Interviewer: This site on the DNA polymerase III theta subunit mixes greasy and aromatic helical surfaces with charged side chains. How does a nanobody cover the nonpolar parts while satisfying the polar ones?

The target is: MSFNLATLPQAQMDRINVDLAASGVSYKERYRMPVIAEQVEREQPEALRGYFRERLQYYRTLTLQTLPYDMDGHR

The starting nanobody is: EVQLVESGGGLVQPGGSLTLSCAASGFTDIIFLTAWYRQAPGKKRELVAFITRGDLITYMDSVKGRFTISRDNAKNSVYLQMNSLRAEDTAVYYCAAIGLFTKKYSWGQGTLVTVSS

Co-folded model of the target and the binder:
């Protein structure tokens, strides 16, 4: 089943996908799961790598009290 | 899979307000994005608003200025505050979520909002 965001401009869809990737990197870093941020950045469209870095920095600065939907058990 | 339960639907007069809730449980992934959709009779299901784990929020033009999406992490819940309701807002409202790692969709069962019969 696809997540239907088809009513959004393609440019916004692309930014959401990059944001998802950055959030994933930060989560893995926080819970010490294997990840290489620079490798994930290189997988992003070249034009959006700056946005990826911006979002990754944002997620890295969030406190544990503000992290949404985190599951216990990733310690 | 994430289990999603909507609540807060009901009958309200035009110009009135309702707050919808989407409670998440049964985690197999971390939720990246939670969205509200709605489906009026005879119409396709349409996106209303979404909020990401990083607090990026988007509204469709038809609801901007009237609806507000928010999140309470302690309760694993997302809310849709609906103000200045109109007859055209009548629909079944669905909560949907996409997982951070699985990137898979989960849907709630829906909650009915009826504006002025």
């Amino acid at each position: 089943m696809s997540f239907n965001l088809a009513t959004l401009p393609q440019a916004q869809m692309d930014r959401i996908n990059v944001d998802l990737a950055a959030s994933g990197v930060s989560y893995k870093e926080r819970y010490r799961m294997p990840v290489i941020a620079e490798q994930v950045e290189r997988e992003q469209p070249e034009a959006l790598r700056g946005y990826f870095r911006e979002r990754l920095q944002y997620y890295r600065t969030l406190t544990l009290q503000t992290l949404p939907y985190d599951m216990d058990g990733h310690r | 899979e994430v289990q999603l339960v909507e609540s807060g639907g009901g009958l309200v007069q035009p110009g009135g307000s309702l707050t919808l809730s989407c409670a998440a449980s049964g985690f197999t992934d971390i939720i990246f994005l939670t969205a509200w959709y709605r489906q009026a009779p005879g119409k396709k299901r349409e996106l209303v608003a979404f909020i990401t784990r990083g607090d990026l929020i988007t509204y469709m033009d038809s609801v901007k200025g009237r609806f507000t999406i928010s999140r309470d992490n302690a309760k694993n819940s997302v809310y849709l505050q609906m103000n200045s309701l109109r007859a055209e807002d009548t629909a079944v409202y669905y909560c949907a979520a996409i997982g951070l790692f699985t990137k898979k969709y989960s849907w709630g069962q829906g909650t009915l909002v009826t504006v002025s019969s």

Designer: Each trial tests one substitution against the baseline, the best design so far. All structures and binding outcomes here are computed, with nothing measured. Numbering runs sequentially along each chain rather than following an antibody scheme.

Interviewer: Is F to V at position 32, in CDR1, bad news for binding?

Designer: Yes, predicted binding suffers badly. Phenylalanine lies against target D19, L20 and S23, while the valine variant finds no reliable placement. Valine is probably too short to fill that space.

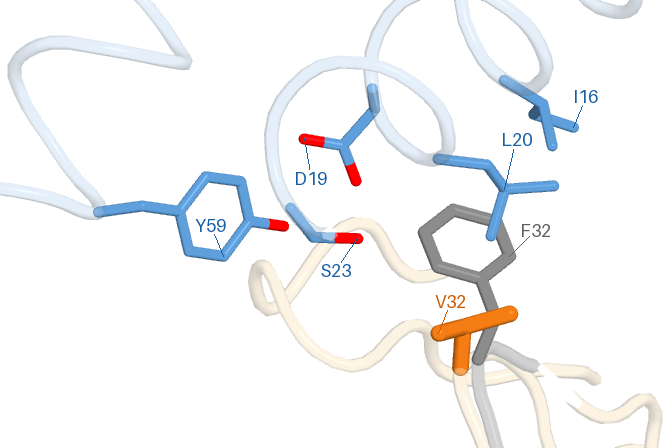
F to V at position 32, old side chain gray and new orange, with target I16, D19, L20 and S23 in blue. Dashes in these pictures mark polar contacts in a single prediction; a bond that most other predictions lack is treated as absent in the text.

Interviewer: Is G to I at position 54, in CDR2, harmful or helpful?

Designer: Very harmful, by prediction. The glycine backbone hydrogen-bonds to target R55 and Y59, and with isoleucine no convincing complex forms. Such a close approach may leave no room for a bulky side chain.

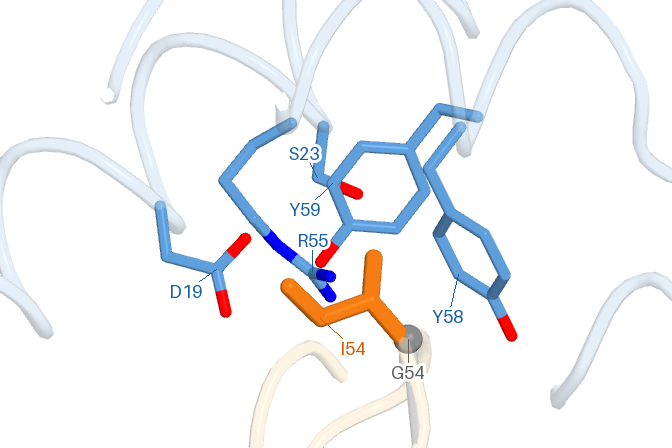
G to I at position 54, laid onto the earlier pose, near target R55, Y58 and Y59.

Interviewer: True or false: F to L at position 101, in CDR3, outperforms the baseline.

Designer: False, they are predicted to roughly tie. The binder shifts, but leucine meets target Y27 and K28 as phenylalanine does, so the ring seems dispensable. F101 stays.

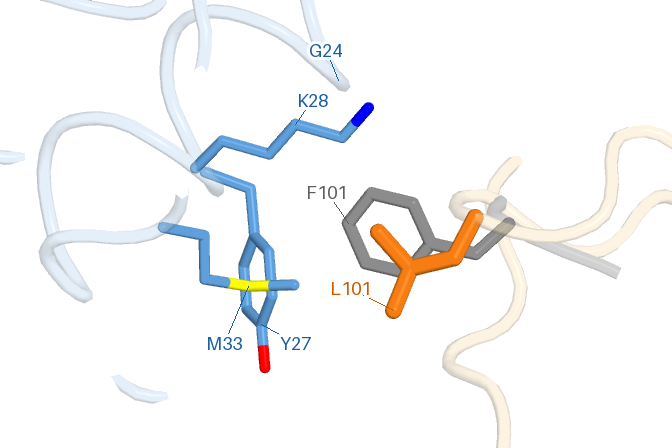
F to L at position 101, beside target Y27 and K28.

Interviewer: What is the impact of K to G at position 103, in CDR3?

Designer: Predicted binding strength decreases. Lysine rests on target L20, and with glycine the binder's placement becomes uncertain. Lost packing or a looser loop could matter in this particular baseline.

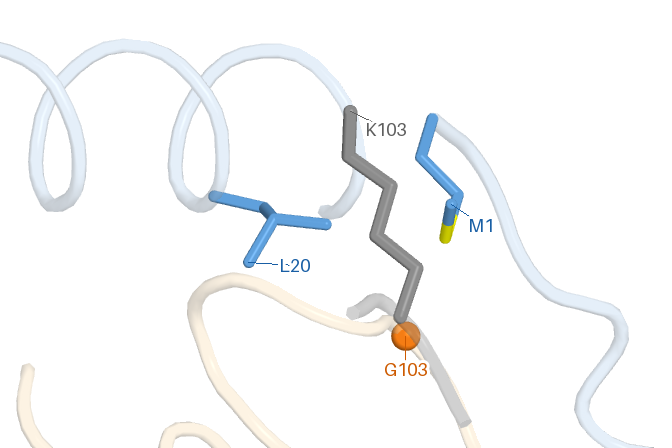
K to G at position 103, with target M1 and L20.

Interviewer: Where does F to V at position 50, in CDR2, land relative to the baseline?

Designer: Above it in predicted binding, so V50 is carried forward. Phenylalanine presses on target L8 and I16, whereas valine only grazes target L5 and I16. Elsewhere, binder F32 gains target I16, binder T52 hydrogen-bonds to target D19, and binder R53 reaches target Y59, though binder F101 loses target K28. Less bulk may let the neighbours settle closer.

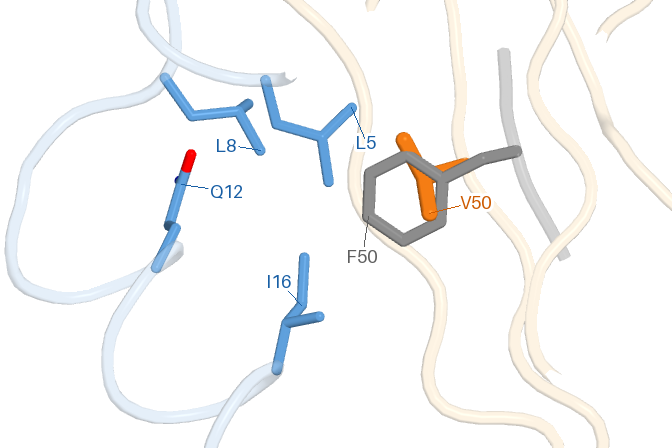
F to V at position 50, among target L5, L8 and I16.

Interviewer: What's the verdict on L to K at position 100, in CDR3?

Designer: Unfavourable, with far weaker modelled binding. Leucine covers target S23, G24 and Y27, and lysine keeps only Y27. The binder moves, its F32 trading target I16, D19 and S23 for Y27. This patch probably accommodates a charge poorly.

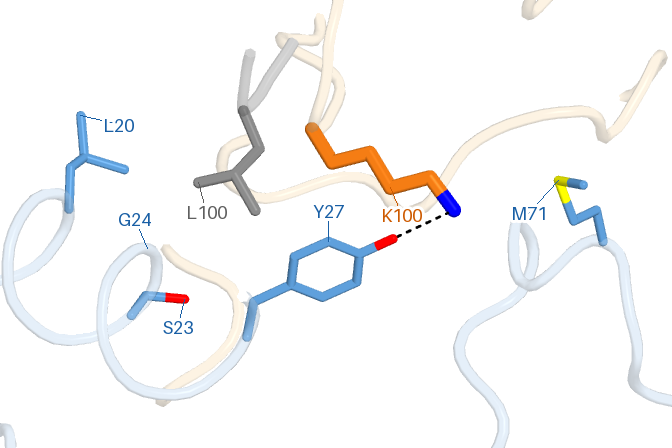
L to K at position 100, with target S23, G24 and Y27.

Interviewer: Is F to Y at position 32 bad news?

Designer: Yes, expected binding drops steeply. Tyrosine keeps the ring's packing and adds hydrogen bonds to target D19 and the backbone of target I16 and L20. But binder T52, R53 and L56 lose target D19, Y59 and R15, respectively. The hydroxyl seems to make its bonds at CDR2's expense.

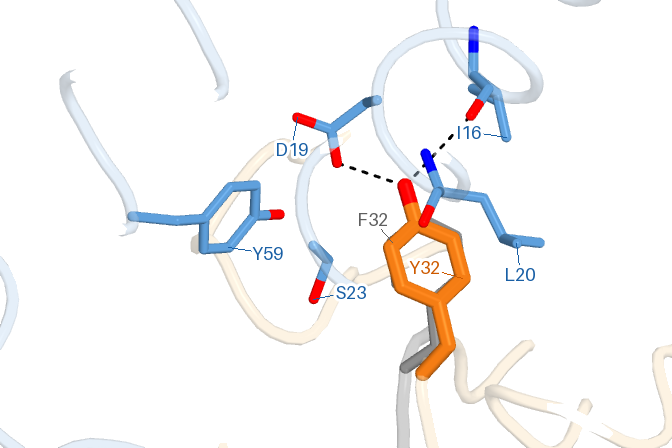
F to Y at position 32, with target I16, D19 and L20.

Interviewer: Does T to W at position 28, in CDR1, help or harm the complex?

Designer: It harms predicted binding. Threonine just brushes target M71, and tryptophan finds no lasting partner. Those contacts don't explain the decline.

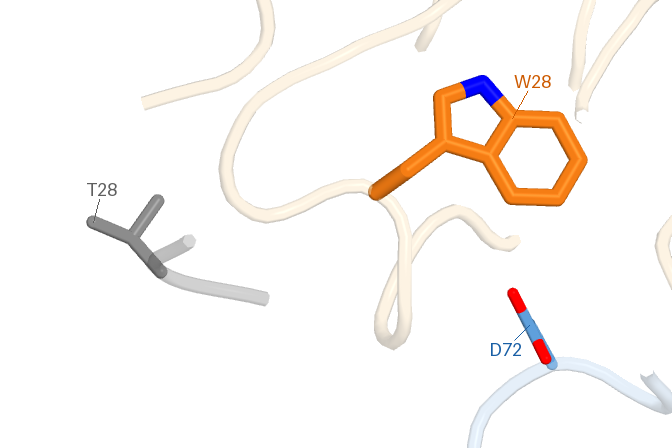
T to W at position 28, with the old binder laid onto the new pose and target D72 drawn.

Interviewer: True or false: L to I at position 56, in CDR2, beats the baseline.

Designer: False, it is predicted to underperform by a wide margin. Leucine nestles against target R15, I16 and D19, while the isoleucine variant has no dependable pose. The two are equally large, so branching next to the backbone is the likely trouble.

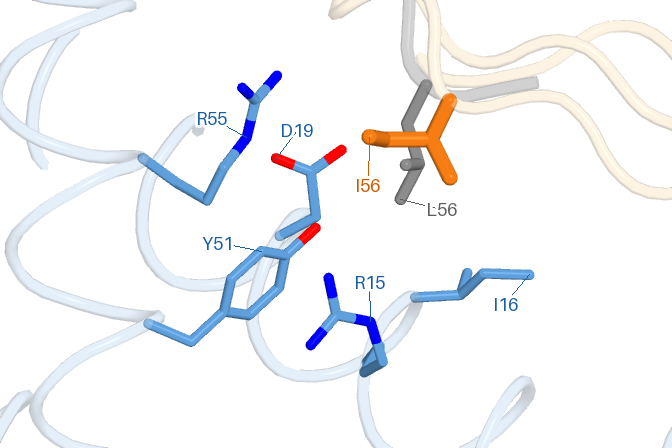
L to I at position 56, near target R15, I16 and D19.

Interviewer: How does G to L at position 54 affect binding strength?

Designer: Computed binding falls sharply. The glycine backbone now bonds to target R55, Y58 and Y59, and leucine leaves the complex unresolved. Moving the branch outward doesn't help, suggesting a need for glycine's small size or backbone flexibility.

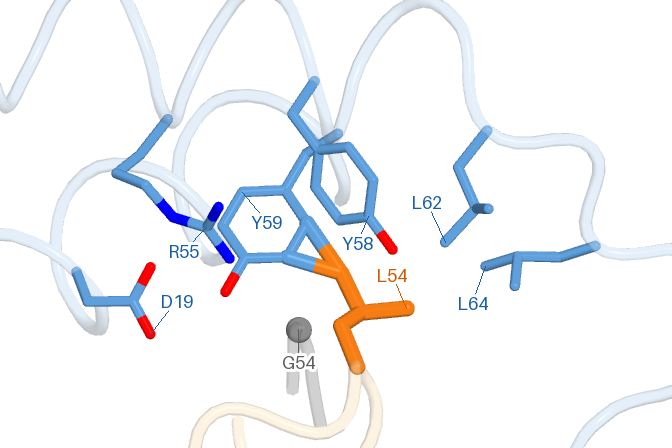
G to L at position 54, with target R55, Y58 and Y59.

Interviewer: Where does T to E at position 58, in CDR2, land?

Designer: Above the baseline in the predictions, and E58 is kept. Threonine contacts target L8 and Q12. Glutamate lies along target Q12 and I16, hydrogen-bonds to that glutamine and forms a salt bridge with target R15. Binder Y59 adds a backbone bond to target Q12, although binder F32 loses target I16. Reach and negative charge plausibly both contribute.

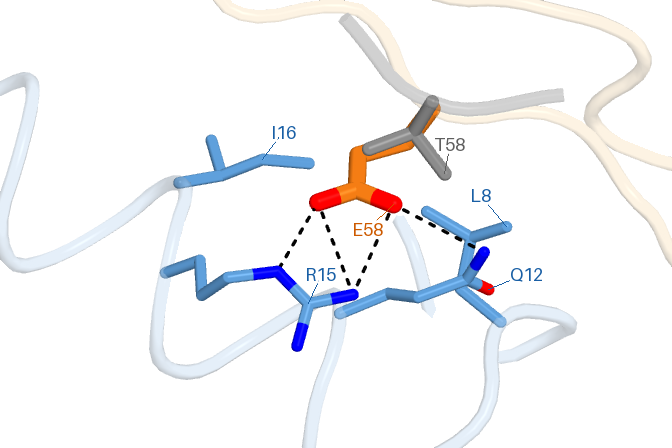
T to E at position 58, beside target Q12, R15 and I16.

Interviewer: What's the verdict on K to G at position 103 in this baseline?

Designer: Neutral, with predicted binding about unchanged. Lysine touches target M1 and L20, while glycine holds no consistent contact. K103 stays, but the revised CDR2 may make the binder less dependent on it.

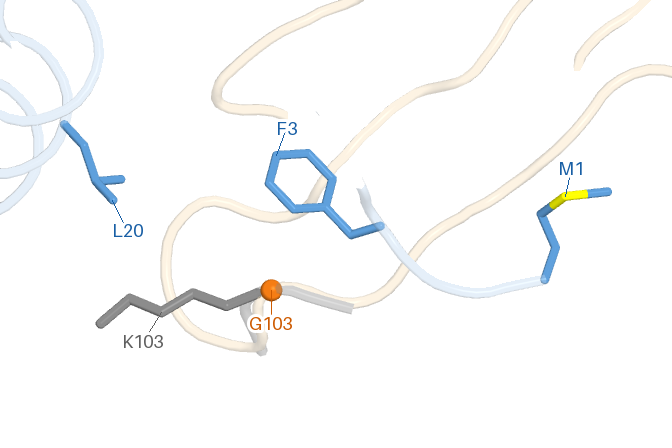
K to G at position 103, with target M1, F3 and L20.

Interviewer: With E58 present, is F to Y at position 32 bad news?

Designer: Yes, modelled binding again suffers greatly. Tyrosine retains packing against target D19, L20 and S23 and makes the same hydrogen bonds as before. Binder Y105 gains a bond to the backbone of target N4, but binder Y59 loses its bond to target Q12. Burying the hydroxyl may cost more than its bonds repay.

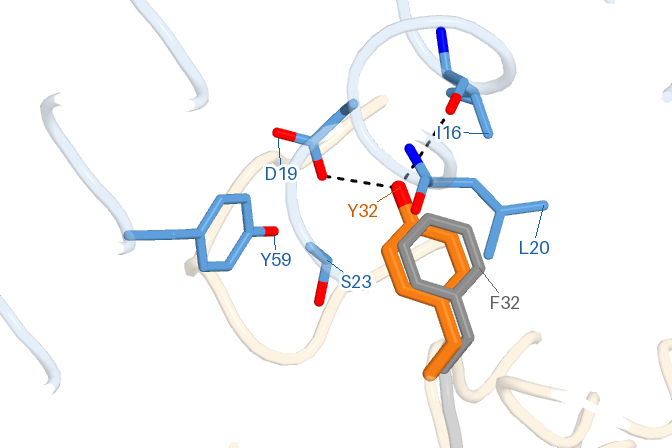
F to Y at position 32, beside target D19, L20 and S23.

Interviewer: Is R to I at position 53, in CDR2, harmful or helpful?

Designer: Helpful, by prediction, and I53 joins the baseline. Arginine hydrogen-bonds to target S23, leans on target Y59 and pairs with target D70. Isoleucine instead sits against target Y27 and Y59, while binder I30 gains target Y31. These aromatic rings apparently suit a compact hydrophobe well enough to offset a lost salt bridge.

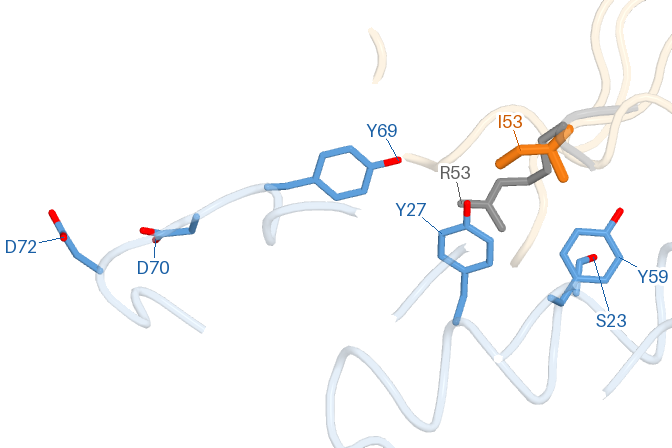
R to I at position 53, among target S23, Y27, Y59 and D70.

Interviewer: True or false: T to N at position 52, in CDR2, outperforms the baseline.

Designer: False, its predicted binding is far weaker. Asparagine keeps threonine's hydrogen bond to target D19 and adds one to target Y59. However, binder E58 loses target I16, and binder Y59 loses its bond to target Q12. The new arrangement may pull that stretch out of alignment.

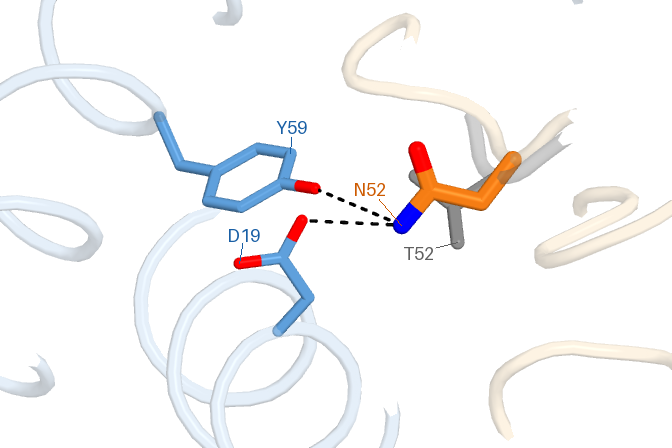
T to N at position 52, with target D19 and Y59.

Interviewer: What impact does Y to I at position 105, in CDR3, have?

Designer: Computed binding strength is essentially unaffected, so Y105 stays. Tyrosine rests against target F3 and bonds to the backbone of target N4, whereas isoleucine merely skims target M1 and S2. The tyrosine's contacts seem to contribute little.

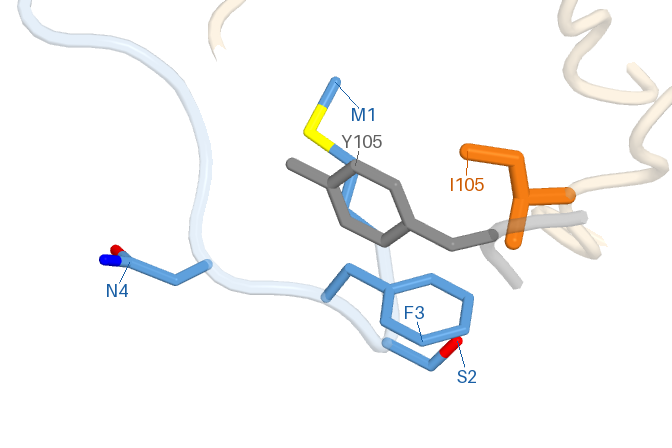
Y to I at position 105, near target M1, S2, F3 and N4.

Interviewer: Where does G to I at position 54 land against the current baseline?

Designer: Far below it in the predictions. Glycine's backbone bonds to target R55, Y58 and Y59 give way to a complex with no trustworthy arrangement. The surrounding substitutions apparently create no room here.

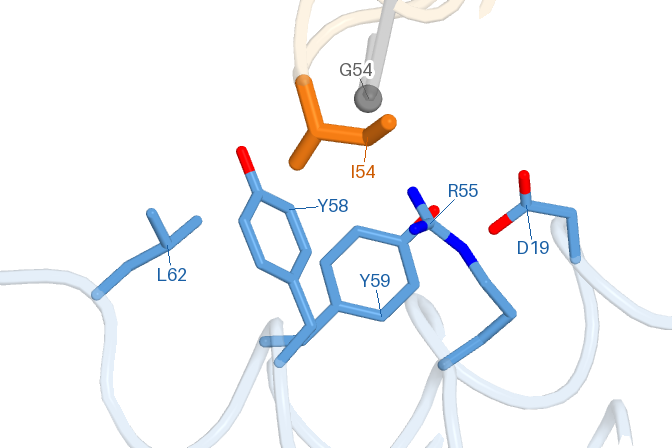
G to I at position 54, beside target R55, Y58 and Y59.

Interviewer: What's the verdict on V to Y at position 50?

Designer: Unfavourable, with much weaker predicted binding. Valine now sits on target I16, and tyrosine reaches target L8 as well. Yet binder L56 loses target R15 and I16, and binder E58 also loses that isoleucine. As with phenylalanine, a ring here seems to hold its neighbours away.

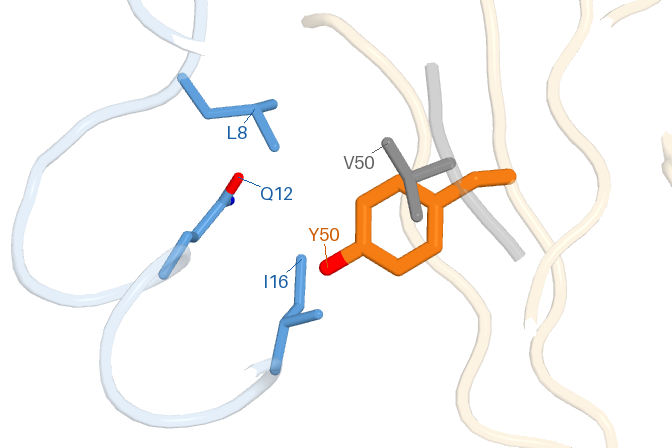
V to Y at position 50, with target L8, Q12 and I16.

Interviewer: Which design is best overall?

Designer: The one combining F to V at position 50, T to E at position 58 and R to I at position 53. It is predicted to bind far better than the start, with a confidently modelled interface.

Its sequence is: EVQLVESGGGLVQPGGSLTLSCAASGFTDIIFLTAWYRQAPGKKRELVAVITIGDLIEYMDSVKGRFTISRDNAKNSVYLQMNSLRAEDTAVYYCAAIGLFTKKYSWGQGTLVTVSS

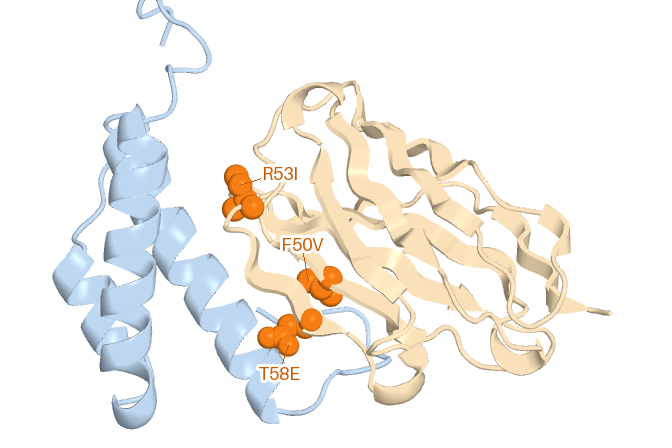
The whole final complex, target pale blue and binder pale orange, with the substituted side chains V50, I53 and E58 as orange spheres.

Interviewer: What does this target want from a binder?

Designer: The predictions favour a closely fitted CDR2. That means a small hydrophobe at 50 against target I16, threonine at 52 bonding to target D19, and isoleucine at 53 against target Y27 and Y59. Glycine at 54 supplies backbone bonds, leucine at 56 covers target R15, I16 and D19, and glutamate at 58 engages target Q12 and R15.

Outside that loop, they favour phenylalanine at 32 over target L20 and leucine at 100 over target G24 and Y27. Binder positions 101 and 105 tolerate the aliphatic replacements tried, while tolerance at 103 depends on the baseline.

They disfavour bulk at 54, rings at 50, isoleucine at 56, lysine at 100, valine at 32 and tryptophan at 28. They also argue against tyrosine at 32 and asparagine at 52, whose extra hydrogen bonds come with lost contacts elsewhere in the interface.